# Editing a minibinder against an acyl-CoA thioester hydrolase

The target is an acyl-CoA thioester hydrolase from Alphaproteobacteria.

Target sequence: MTQQNKAILTHRSTVQQWECDHMGHLNVRNYMAKFDDAAWSFLAVLGINKAYFSERNGGVAAVDHHVTYQQELLPGDCVEIHSRLALFEGKKFKMVHVMSNAVTGAKVSQCELFGVHMDQKERRAVNFPDDILANAQPYLTSAQDVAAQ

Starting binder sequence: SFAEDIAEEVLENADELARSLLVPGFDEKDISLEIEIYFDPELGENAVDVRLKVEVKPSDESN

Here is the predicted structure of the unmutated complex.
Amino acid sequence: MTQQNKAILTHRSTVQQWECDHMGHLNVRNYMAKFDDAAWSFLAVLGINKAYFSERNGGVAAVDHHVTYQQELLPGDCVEIHSRLALFEGKKFKMVHVMSNAVTGAKVSQCELFGVHMDQKERRAVNFPDDILANAQPYLTSAQDVAAQ
Amino acid sequence: SFAEDIAEEVLENADELARSLLVPGFDEKDISLEIEIYFDPELGENAVDVRLKVEVKPSDESN
């Protein structure tokens, strides 16, 4: 199947001068900060937010990032990130974040993030609650593994 | 070049990148970070791939 799961807008900003180094472009740490914002924005949509941590003793850990840096971003550039779920089942999830120049449409970077759901007291991976898995399903409805669906 | 700048910046900021990946309740002594950097011209001139892997150390290593 060539269809991809639904992507949503998870981050928009303008590159600030202080986010750039003396070479005049957005520093790697600020690409990552924007990807982190996008990841938490999507998790909040699924119900994994501040109240979730305190009320349900749960959290998430990002354990593998594959980041592609393809174009620099300069002060004043407008940035958007669109994110999709590639996997959300059991205790595991994968998100794909695509960073674009909002004016030109050019893809400047991508982050494939693999993570796990954690029990914060026991500090080990545990299954997502059923309601969280259900919240994720609309974002996983494309036919990624089933040809006739 | 942009690719060289990115590779240098990843190495210079490794500790900060590791801390940004932490889950509440962990600190940097509880994790190790593996970094792999690839230059791949098929993705675009001066494009670079970075893989960041985080491993949580067993809690008894803190003793």
């Amino acid at each position: 199947m060539t269809q991809q799961n639904k992507a949503i807008l998870t981050h928009r900003s303008t590159v600030q001068q202080w986010e750039c180094d003396h070479m005049g472009h957005l520093n790697v740490r600020n690409y990552m900060a924007k990807f982190d914002d996008a990841a938490w924005s999507f998790l909040a949509v699924l119900g994994i937010n501040k109240a979730y941590f305190s009320e349900r003793n749960g959290g998430v850990a990002a354990v593998d990032h594959h980041v592609t840096y393809q174009q620099e971003l300069l002060p004043g550039d407008c940035v958007e990130i669109h994110s999709r779920l590639a996997l959300f089942e059991g205790k595991k999830f994968k998100m794909v974040h695509v960073m674009s120049n909002a004016v030109t449409g050019a893809k400047v970077s991508q982050c494939e993030l693999f993570g796990v759901h954690m029990d914060q007291k026991e500090r080990r991976a545990v299954n997502f609650p059923d309601d969280i898995l259900a919240n994720a399903q609309p974002y996983l409805t494309s036919a990624q593994d089933v040809a006739a669906q | 070049s942009f690719a060289e700048d990115i590779a240098e910046e990843v190495l210079e900021n490794a500790d900060e990148l590791a801390r940004s990946l932490l889950v509440p309740g962990f600190d940097e002594k509880d994790i190790s970070l593996e970094i792999e950097i690839y230059f791949d011209p098929e993705l675009g001139e001066n494009a670079v791939d970075v893989r960041l892997k985080v491993e949580v150390k067993p809690s008894d290593e803190s003793n």

All structures and binding outcomes here are computed predictions, not measurements.

## Asn13Ser

Asn13, in the binder's helix, hydrogen-bonds to target Arg29. With serine there, the design is predicted to bind about as well as the starting sequence, which remains the baseline. The shorter side chain scarcely reaches Arg29, suggesting that this bond contributes little.

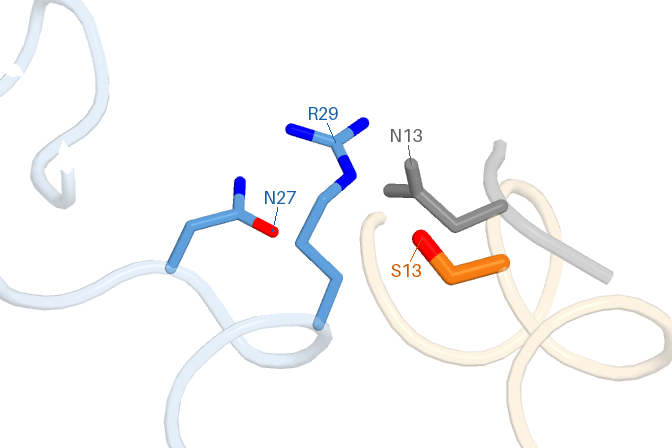
Asn13Ser beside target Asn27 and Arg29, with the old side chain gray, the new one orange and target residues blue. Throughout, dashed lines are the polar contacts of just the one model drawn; only those that persist from model to model count as bonds in the text.

## Glu9Asp + Ile31Leu + Leu43Thr

Binder Glu9 lies near the like-charged target Asp21, touches Asn27 and Val28, and hydrogen-bonds to His25 and the Val28 backbone. Of the binder's two edited loop residues, Ile31 makes no lasting contact, while Leu43 meets target Thr68 and bonds through its backbone to Gln70.

Together the edits are expected to help, and this design becomes the baseline. Asp9 still touches target Val28 but loses the hydrogen bonds, Leu31 stays off the interface, and Thr43 meets target Gln71. These contacts do not explain the gain or single out an edit.

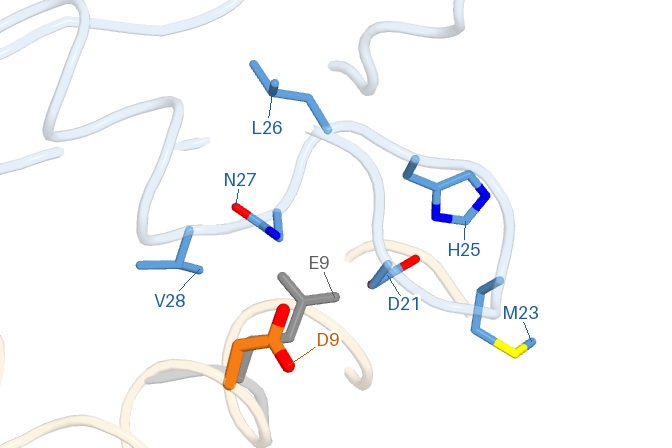
Glu9Asp with target Asp21, Met23, His25, Leu26, Asn27 and Val28.

## Asp5Ser

The binder's helical Asp5 rests against target Met23, close to the negative charge of Asp21. Serine leaves predicted binding essentially unchanged and is not kept. It removes the charge pairing and hydrogen-bonds to target Asp21 and His25, but such exposed bonds may only replace bonds to water.

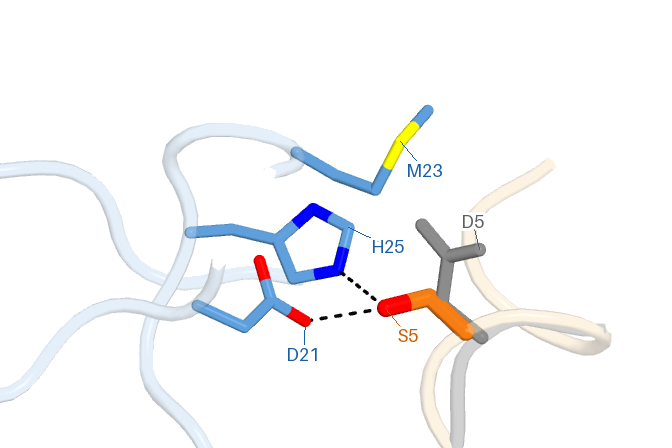
Asp5Ser with target Asp21, Met23 and His25.

## Lys57Val

Lys57, in the binder's third strand, has no persistent contact with the target. The valine design is predicted to bind far better and is the new baseline. Val57 makes no lasting contact either, but binder Leu21 now reaches target Ala39 and Leu43, and binder Glu16 meets Arg29. Valine favors strand conformations, so it may act indirectly by steadying the fold.

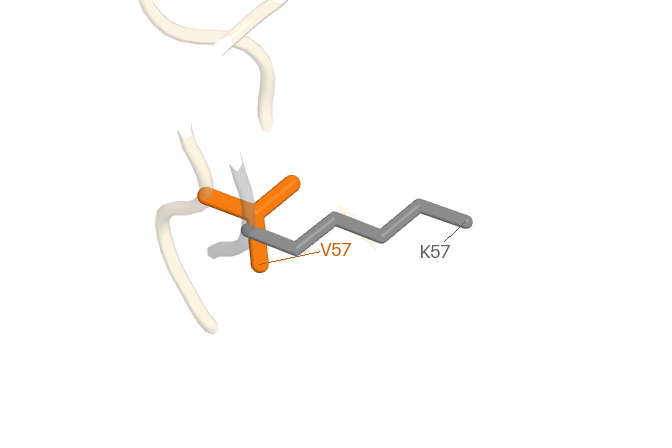
Lys57Val, with no target residue near enough to draw.

## Glu28Gln

Glu28, in the binder's first strand, also lies off the interface. Replacing it with neutral glutamine is expected to help, and the edit is carried forward. Gln28 stays clear of the target, while binder Leu52 gains contact with target His65. Less repulsion within this acidic binder is a possible cause, though the contacts cannot establish it.

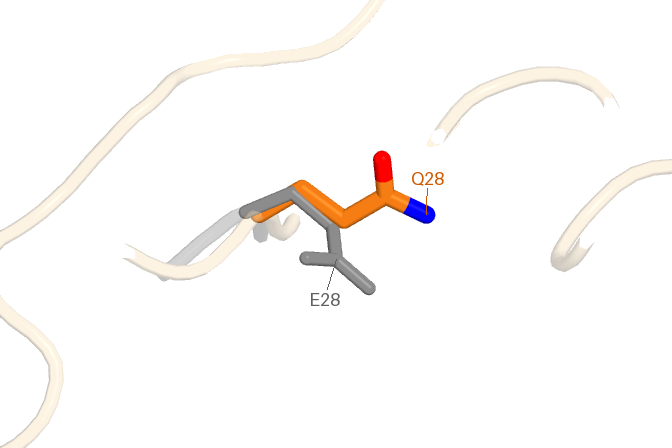
Glu28Gln, with no target residue within drawing range.

## Asp5Ser + Leu21Gly + Thr43Lys

Binder Asp5 now touches target His25, and Thr43 touches Gln71. The binder's loop residue Leu21 sits in a hydrophobic pocket of target Ala39, Trp40, Leu43, Val60 and Leu113.

This combination is predicted to bind far worse and is dropped. Ser5 only grazes the target, Lys43 bonds to target Thr68 and Gln70, and Gly21 makes a backbone bond to target Ala62 but leaves the pocket empty. Since Asp5Ser was neutral earlier, the lost leucine is the likeliest cause, although it is not isolated.

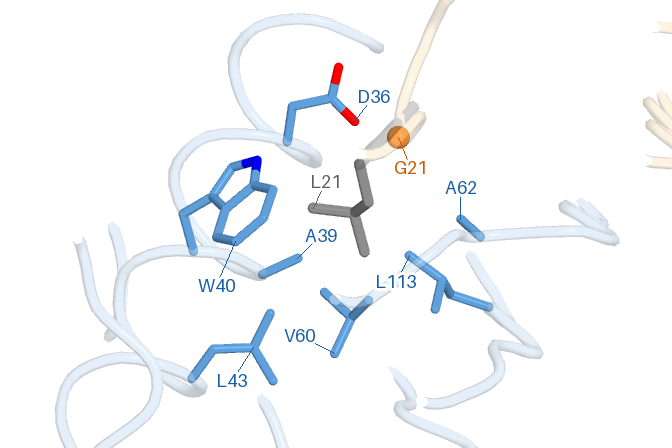
Leu21Gly with target Asp36, Ala39, Trp40, Leu43, Val60, Ala62 and Leu113.

## Phe2Leu + Glu16Pro + Leu21Phe

In the binder's helix, Phe2 lies against target His25, Tyr69, Gln71 and Glu72, and Glu16 forms a salt bridge with Arg29. Binder Leu21 fills the pocket.

The edits are expected to hurt greatly, so the baseline stands. Leu2 keeps only target Gln71 and Glu72, Pro16 loses contact, and Phe21 merely brushes target Trp40. The ring may fit the pocket poorly and proline may distort the helix, but their effects cannot be separated.

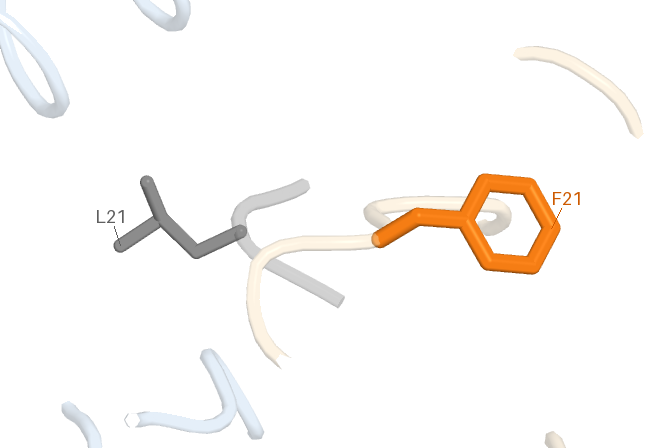
Leu21Phe, with the old binder overlaid on the new pose and no target residue near enough to draw.

## Ala47Ser + Asp49Met + Lys53Thr

Along the binder's third strand, Ala47 touches target Gln70, Asp49 hydrogen-bonds to His66, and Lys53 lies against Asp64. Predicted binding hardly moves, and the edits are not retained. Ser47 and Met49 keep the same partners, and Thr53 hydrogen-bonds to target Asp64. This strand pairs with the target through its backbone, which may explain the tolerance.

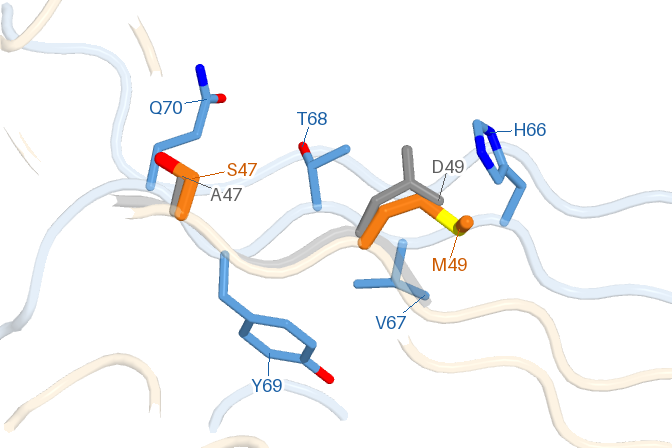
Asp49Met and Ala47Ser with target His66, Val67, Thr68, Tyr69 and Gln70.

## Glu16Leu + Asp49Trp + Val56Phe

Binder Glu16 pairs with target Arg29, Asp49 bonds to His66, and Val56, further along the third strand, rests on Ala61 and Val63.

The design is predicted to bind worse and is set aside. Leu16 touches target Arg29 without a salt bridge, Trp49 makes only glancing contact, and Phe56 keeps valine's partners. The backbone bonds from binder Ser20 to target Ala62 and from binder Val23 to target Val60 disappear, perhaps because the added bulk displaces that loop.

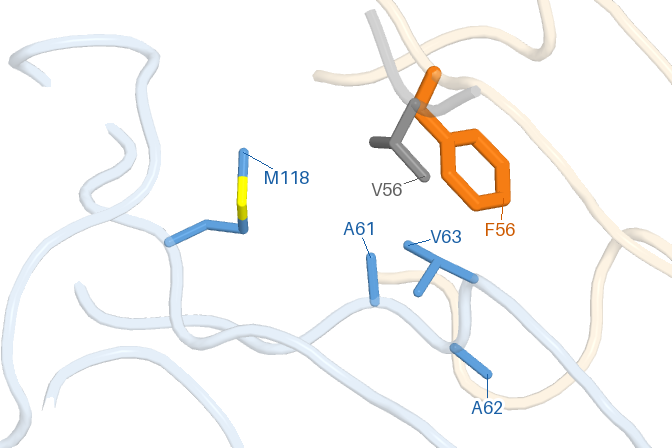
Val56Phe with target Ala61, Ala62, Val63 and Met118.

## Glu16Ser

This edit changes only binder Glu16, the salt-bridge partner of target Arg29. It is expected neither to help nor to hurt, and is not kept. Ser16 makes no lasting contact, while binder Asn13 moves against target Arg29. The bridge appears dispensable, so its loss alone probably does not explain the earlier declines.

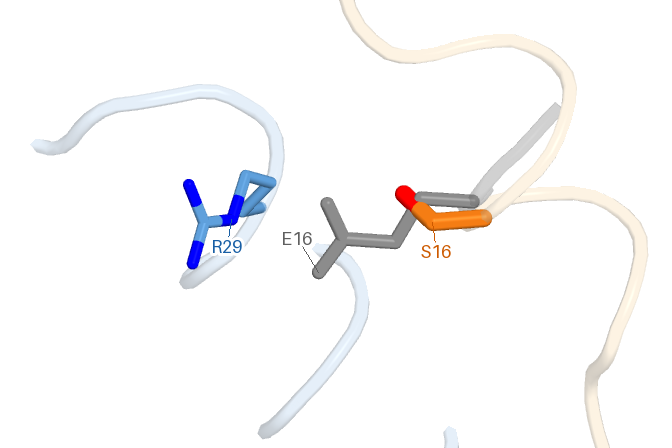
Glu16Ser with target Arg29.

## Asp5Phe

Binder Asp5, which touches target His25, becomes a large aromatic residue. The design is predicted to bind much like the baseline, which stays. Phe5 spreads across target Asp21, His25 and Asn27, but this polar surface probably offers little reward for a hydrophobic ring.

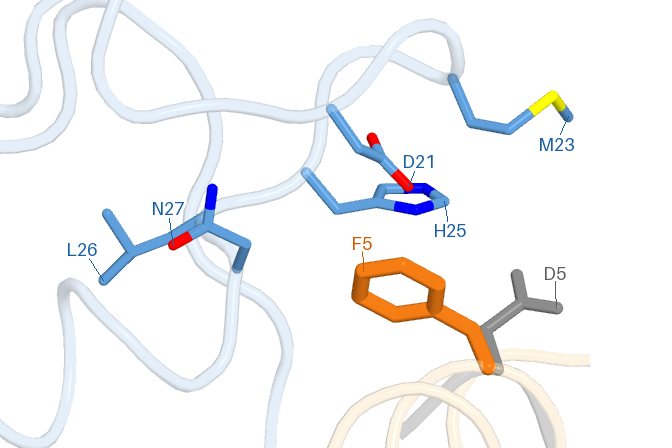
Asp5Phe with target Asp21, Met23, His25, Leu26 and Asn27.

## Asp9Phe + Glu16Ala + Leu22Ile

Binder Asp9 touches target Val28 near Asp21, Glu16 pairs with Arg29, and the loop residue Leu22 skims Val60 and Ala61.

These edits are expected to hurt and are discarded. Phe9 covers target Asn27, Val28 and Arg29, Ala16 scarcely reaches Arg29, and Ile22 behaves like leucine. Binder Val10 loses target Val28, so the ring may crowd the helix, though no edit is isolated.

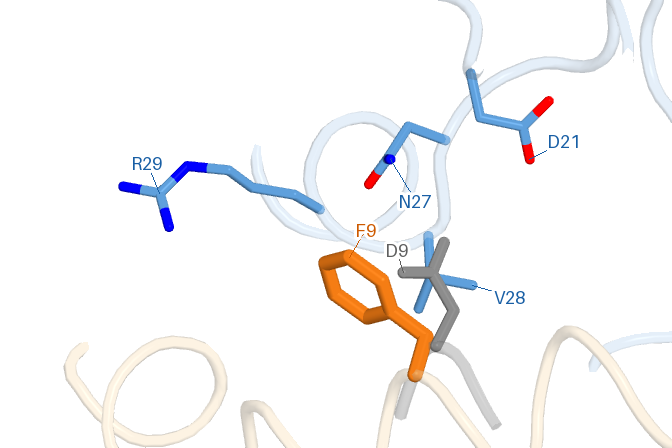
Asp9Phe with target Asp21, Asn27, Val28 and Arg29.

## Glu16Gly + Ser20Ala + Lys53Arg

The binder's loop residue Ser20 hydrogen-bonds to target Asp36 and His65 and, through its backbone, to Ala62. Binder Glu16 pairs with target Arg29, and Lys53 touches Asp64.

Predicted binding is worse, and the baseline holds. Gly16 loses contact and Ala20 loses serine's bonds, while Arg53 gains a salt bridge to target Asp64. Because serine was tolerated at position 16, any harm from glycine would more likely come from loosening the helix.

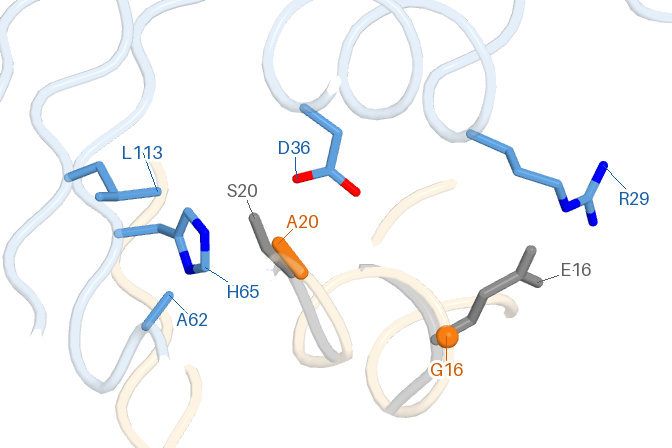
Ser20Ala and Glu16Gly with target Arg29, Asp36, Ala62, His65 and Leu113.

## Val56Trp

Binder Val56 rests on target Ala61 and Val63. Tryptophan here is expected to hurt and is not adopted. It hydrogen-bonds to the backbone of target Ala62, but binder Ser20 and Val23 lose their backbone bonds, as in the Phe56 design. A large ring seems to crowd out the neighboring loop.

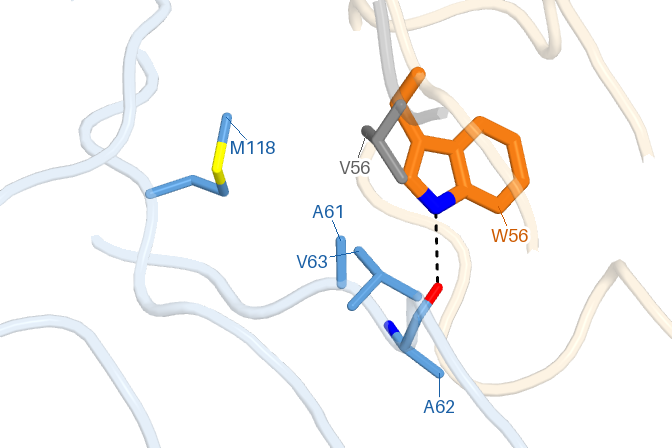
Val56Trp with target Ala61, Ala62, Val63 and Met118.

## Asp9Glu

Binder Asp9, against target Val28 and near Asp21, reverts to glutamate. No real change in binding is predicted, so aspartate stays. Glu9 regains target Asn27 and the bond to the Val28 backbone. Either acid appears adequate, which suggests that the earlier gain with Glu9Asp owed more to its companion edits.

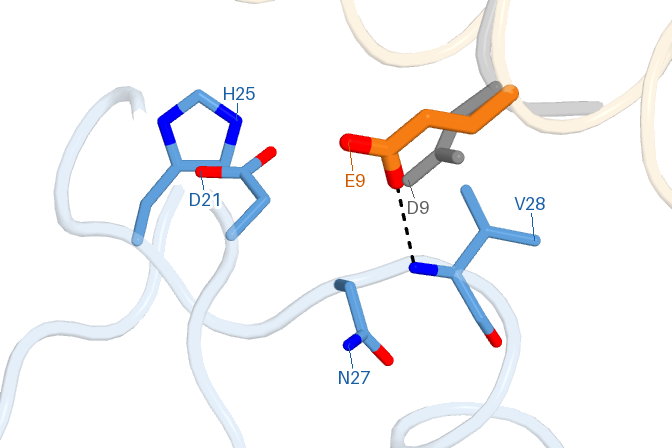
Asp9Glu with target Asp21, His25, Asn27 and Val28.

## Val23Leu

The binder's loop residue Val23 touches target Gly59, Val60, Met118 and Gln120, and shares a backbone bond with Val60. With leucine, the design is predicted to bind about equally well and is not kept. Leu23 retains only target Gly59 and Val60, so the site seems to tolerate some variation in aliphatic shape.

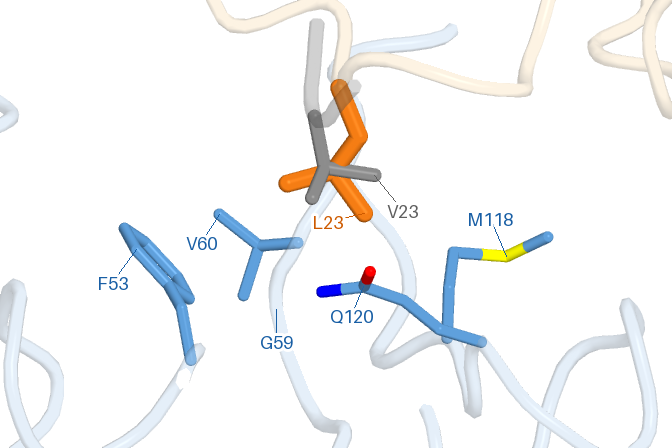
Val23Leu with target Phe53, Gly59, Val60, Met118 and Gln120.

## Ser20Leu + Thr43Leu + Ser59Trp

All these edits fall in binder loops: Ser20 bonds to target Asp36, Ala62 and His65, Thr43 touches Gln71, and Ser59 grazes Arg123.

The design is predicted to bind far worse and is dropped. The pose shifts, with Leu20 meeting target Arg29, binder Leu43 returning to target Thr68 and Gln70, and Trp59 lying on target Arg123. Binder Leu21 loses target Ala39, Trp40 and Leu113. Leucine may be too large for serine's polar niche, pulling its neighbor from the pocket, though the other edits may contribute.

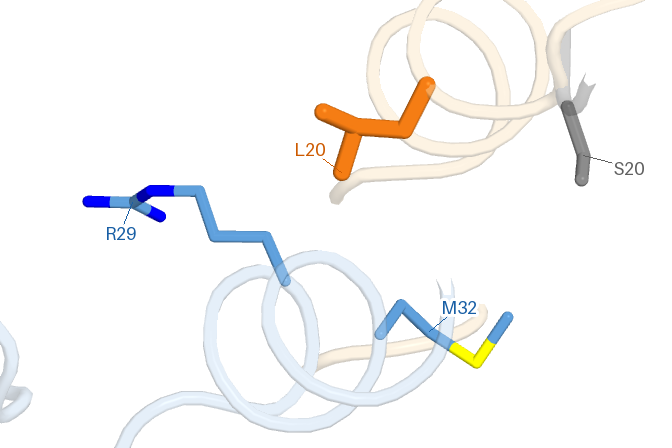
Ser20Leu with target Arg29 and Met32, the old binder overlaid on the new pose.

## Ser20Ala

Here binder Ser20, bonded to target Asp36, Ala62 and His65, is edited alone. Alanine is expected to make little difference, and serine stays. Ala20 only brushes those partners, so small size seems to matter more than hydrogen bonding. The earlier decline with Ser20Ala therefore probably involved Glu16Gly or Lys53Arg.

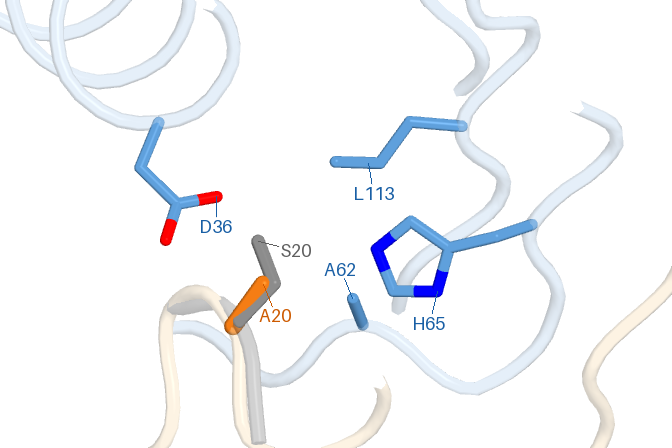
Ser20Ala with target Asp36, Ala62, His65 and Leu113.

## Phe26Glu

Phe26, in the binder's first strand, lies against target Met118, Gln120 and Arg123. Glutamate is expected to hurt greatly and is not kept. Glu26 hardly reaches target Arg123, and binder Ser20 and Leu21 also lose contacts. Binder Asp27 gains a salt bridge to that arginine, but charge apparently cannot replace a ring that covers methionine and may brace the loop.

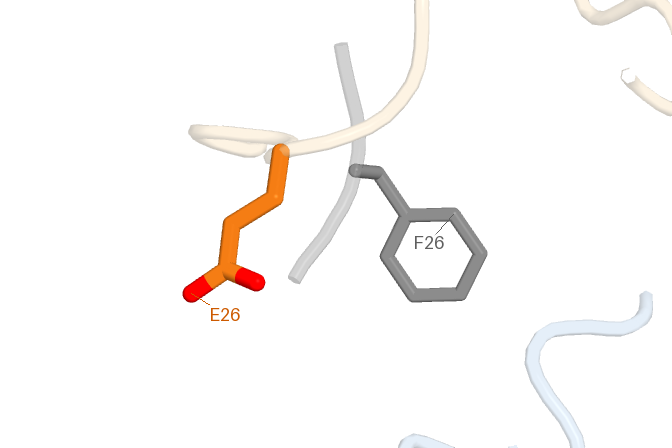
Phe26Glu, with the old binder overlaid on the new pose and no target residue near enough to draw.

## The final design and the target's preferences

The best design carries Glu9Asp + Glu28Gln + Ile31Leu + Leu43Thr + Lys57Val. It is predicted to bind far better than the start, with a confidently modelled interface.

Final binder sequence: SFAEDIAEDVLENADELARSLLVPGFDQKDLSLEIEIYFDPETGENAVDVRLKVEVVPSDESN

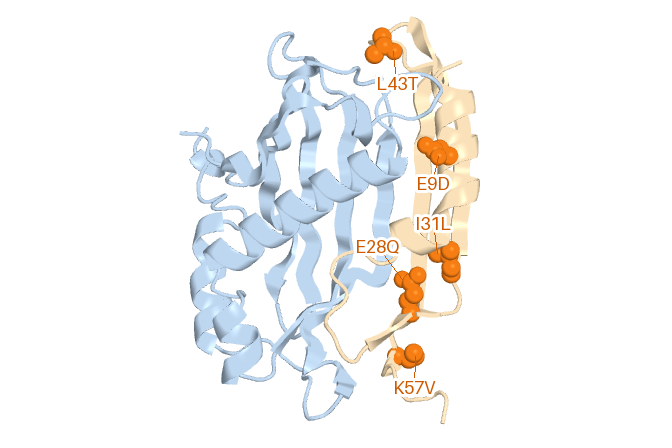
The final complex, with the target pale blue, the binder pale orange and side chains that differ from the start as orange spheres.

The predictions favor a binder strand whose Val48, Val50, Leu52 and Val54 pair by backbone bonds with target Tyr69, Val67, His65 and Val63. Beside it, the binder's helix covers target Val28, Met32 and Tyr69 with hydrophobic Phe2, Ile6, Val10 and Leu17, although these are not tested individually.

In the binder, the predictions also favor an aromatic ring at position 26, a small residue at 20, an aliphatic one at 23 and compact valine at 56. Leucine at 21 appears to anchor the pocket around target Trp40, though that evidence comes from combined edits. Away from the interface, Val57 and Gln28 each improve predicted binding, while polar contacts at binder positions 5, 13 and 16 matter little.

The changes to avoid are an acid at 26, large rings at 56 and, less certainly, bulk at 20, glycine or phenylalanine at 21, and helix breakers at 16. Keeping the binder's loop seated in the hydrophobic pocket appears to count for more than adding exposed hydrogen bonds or salt bridges.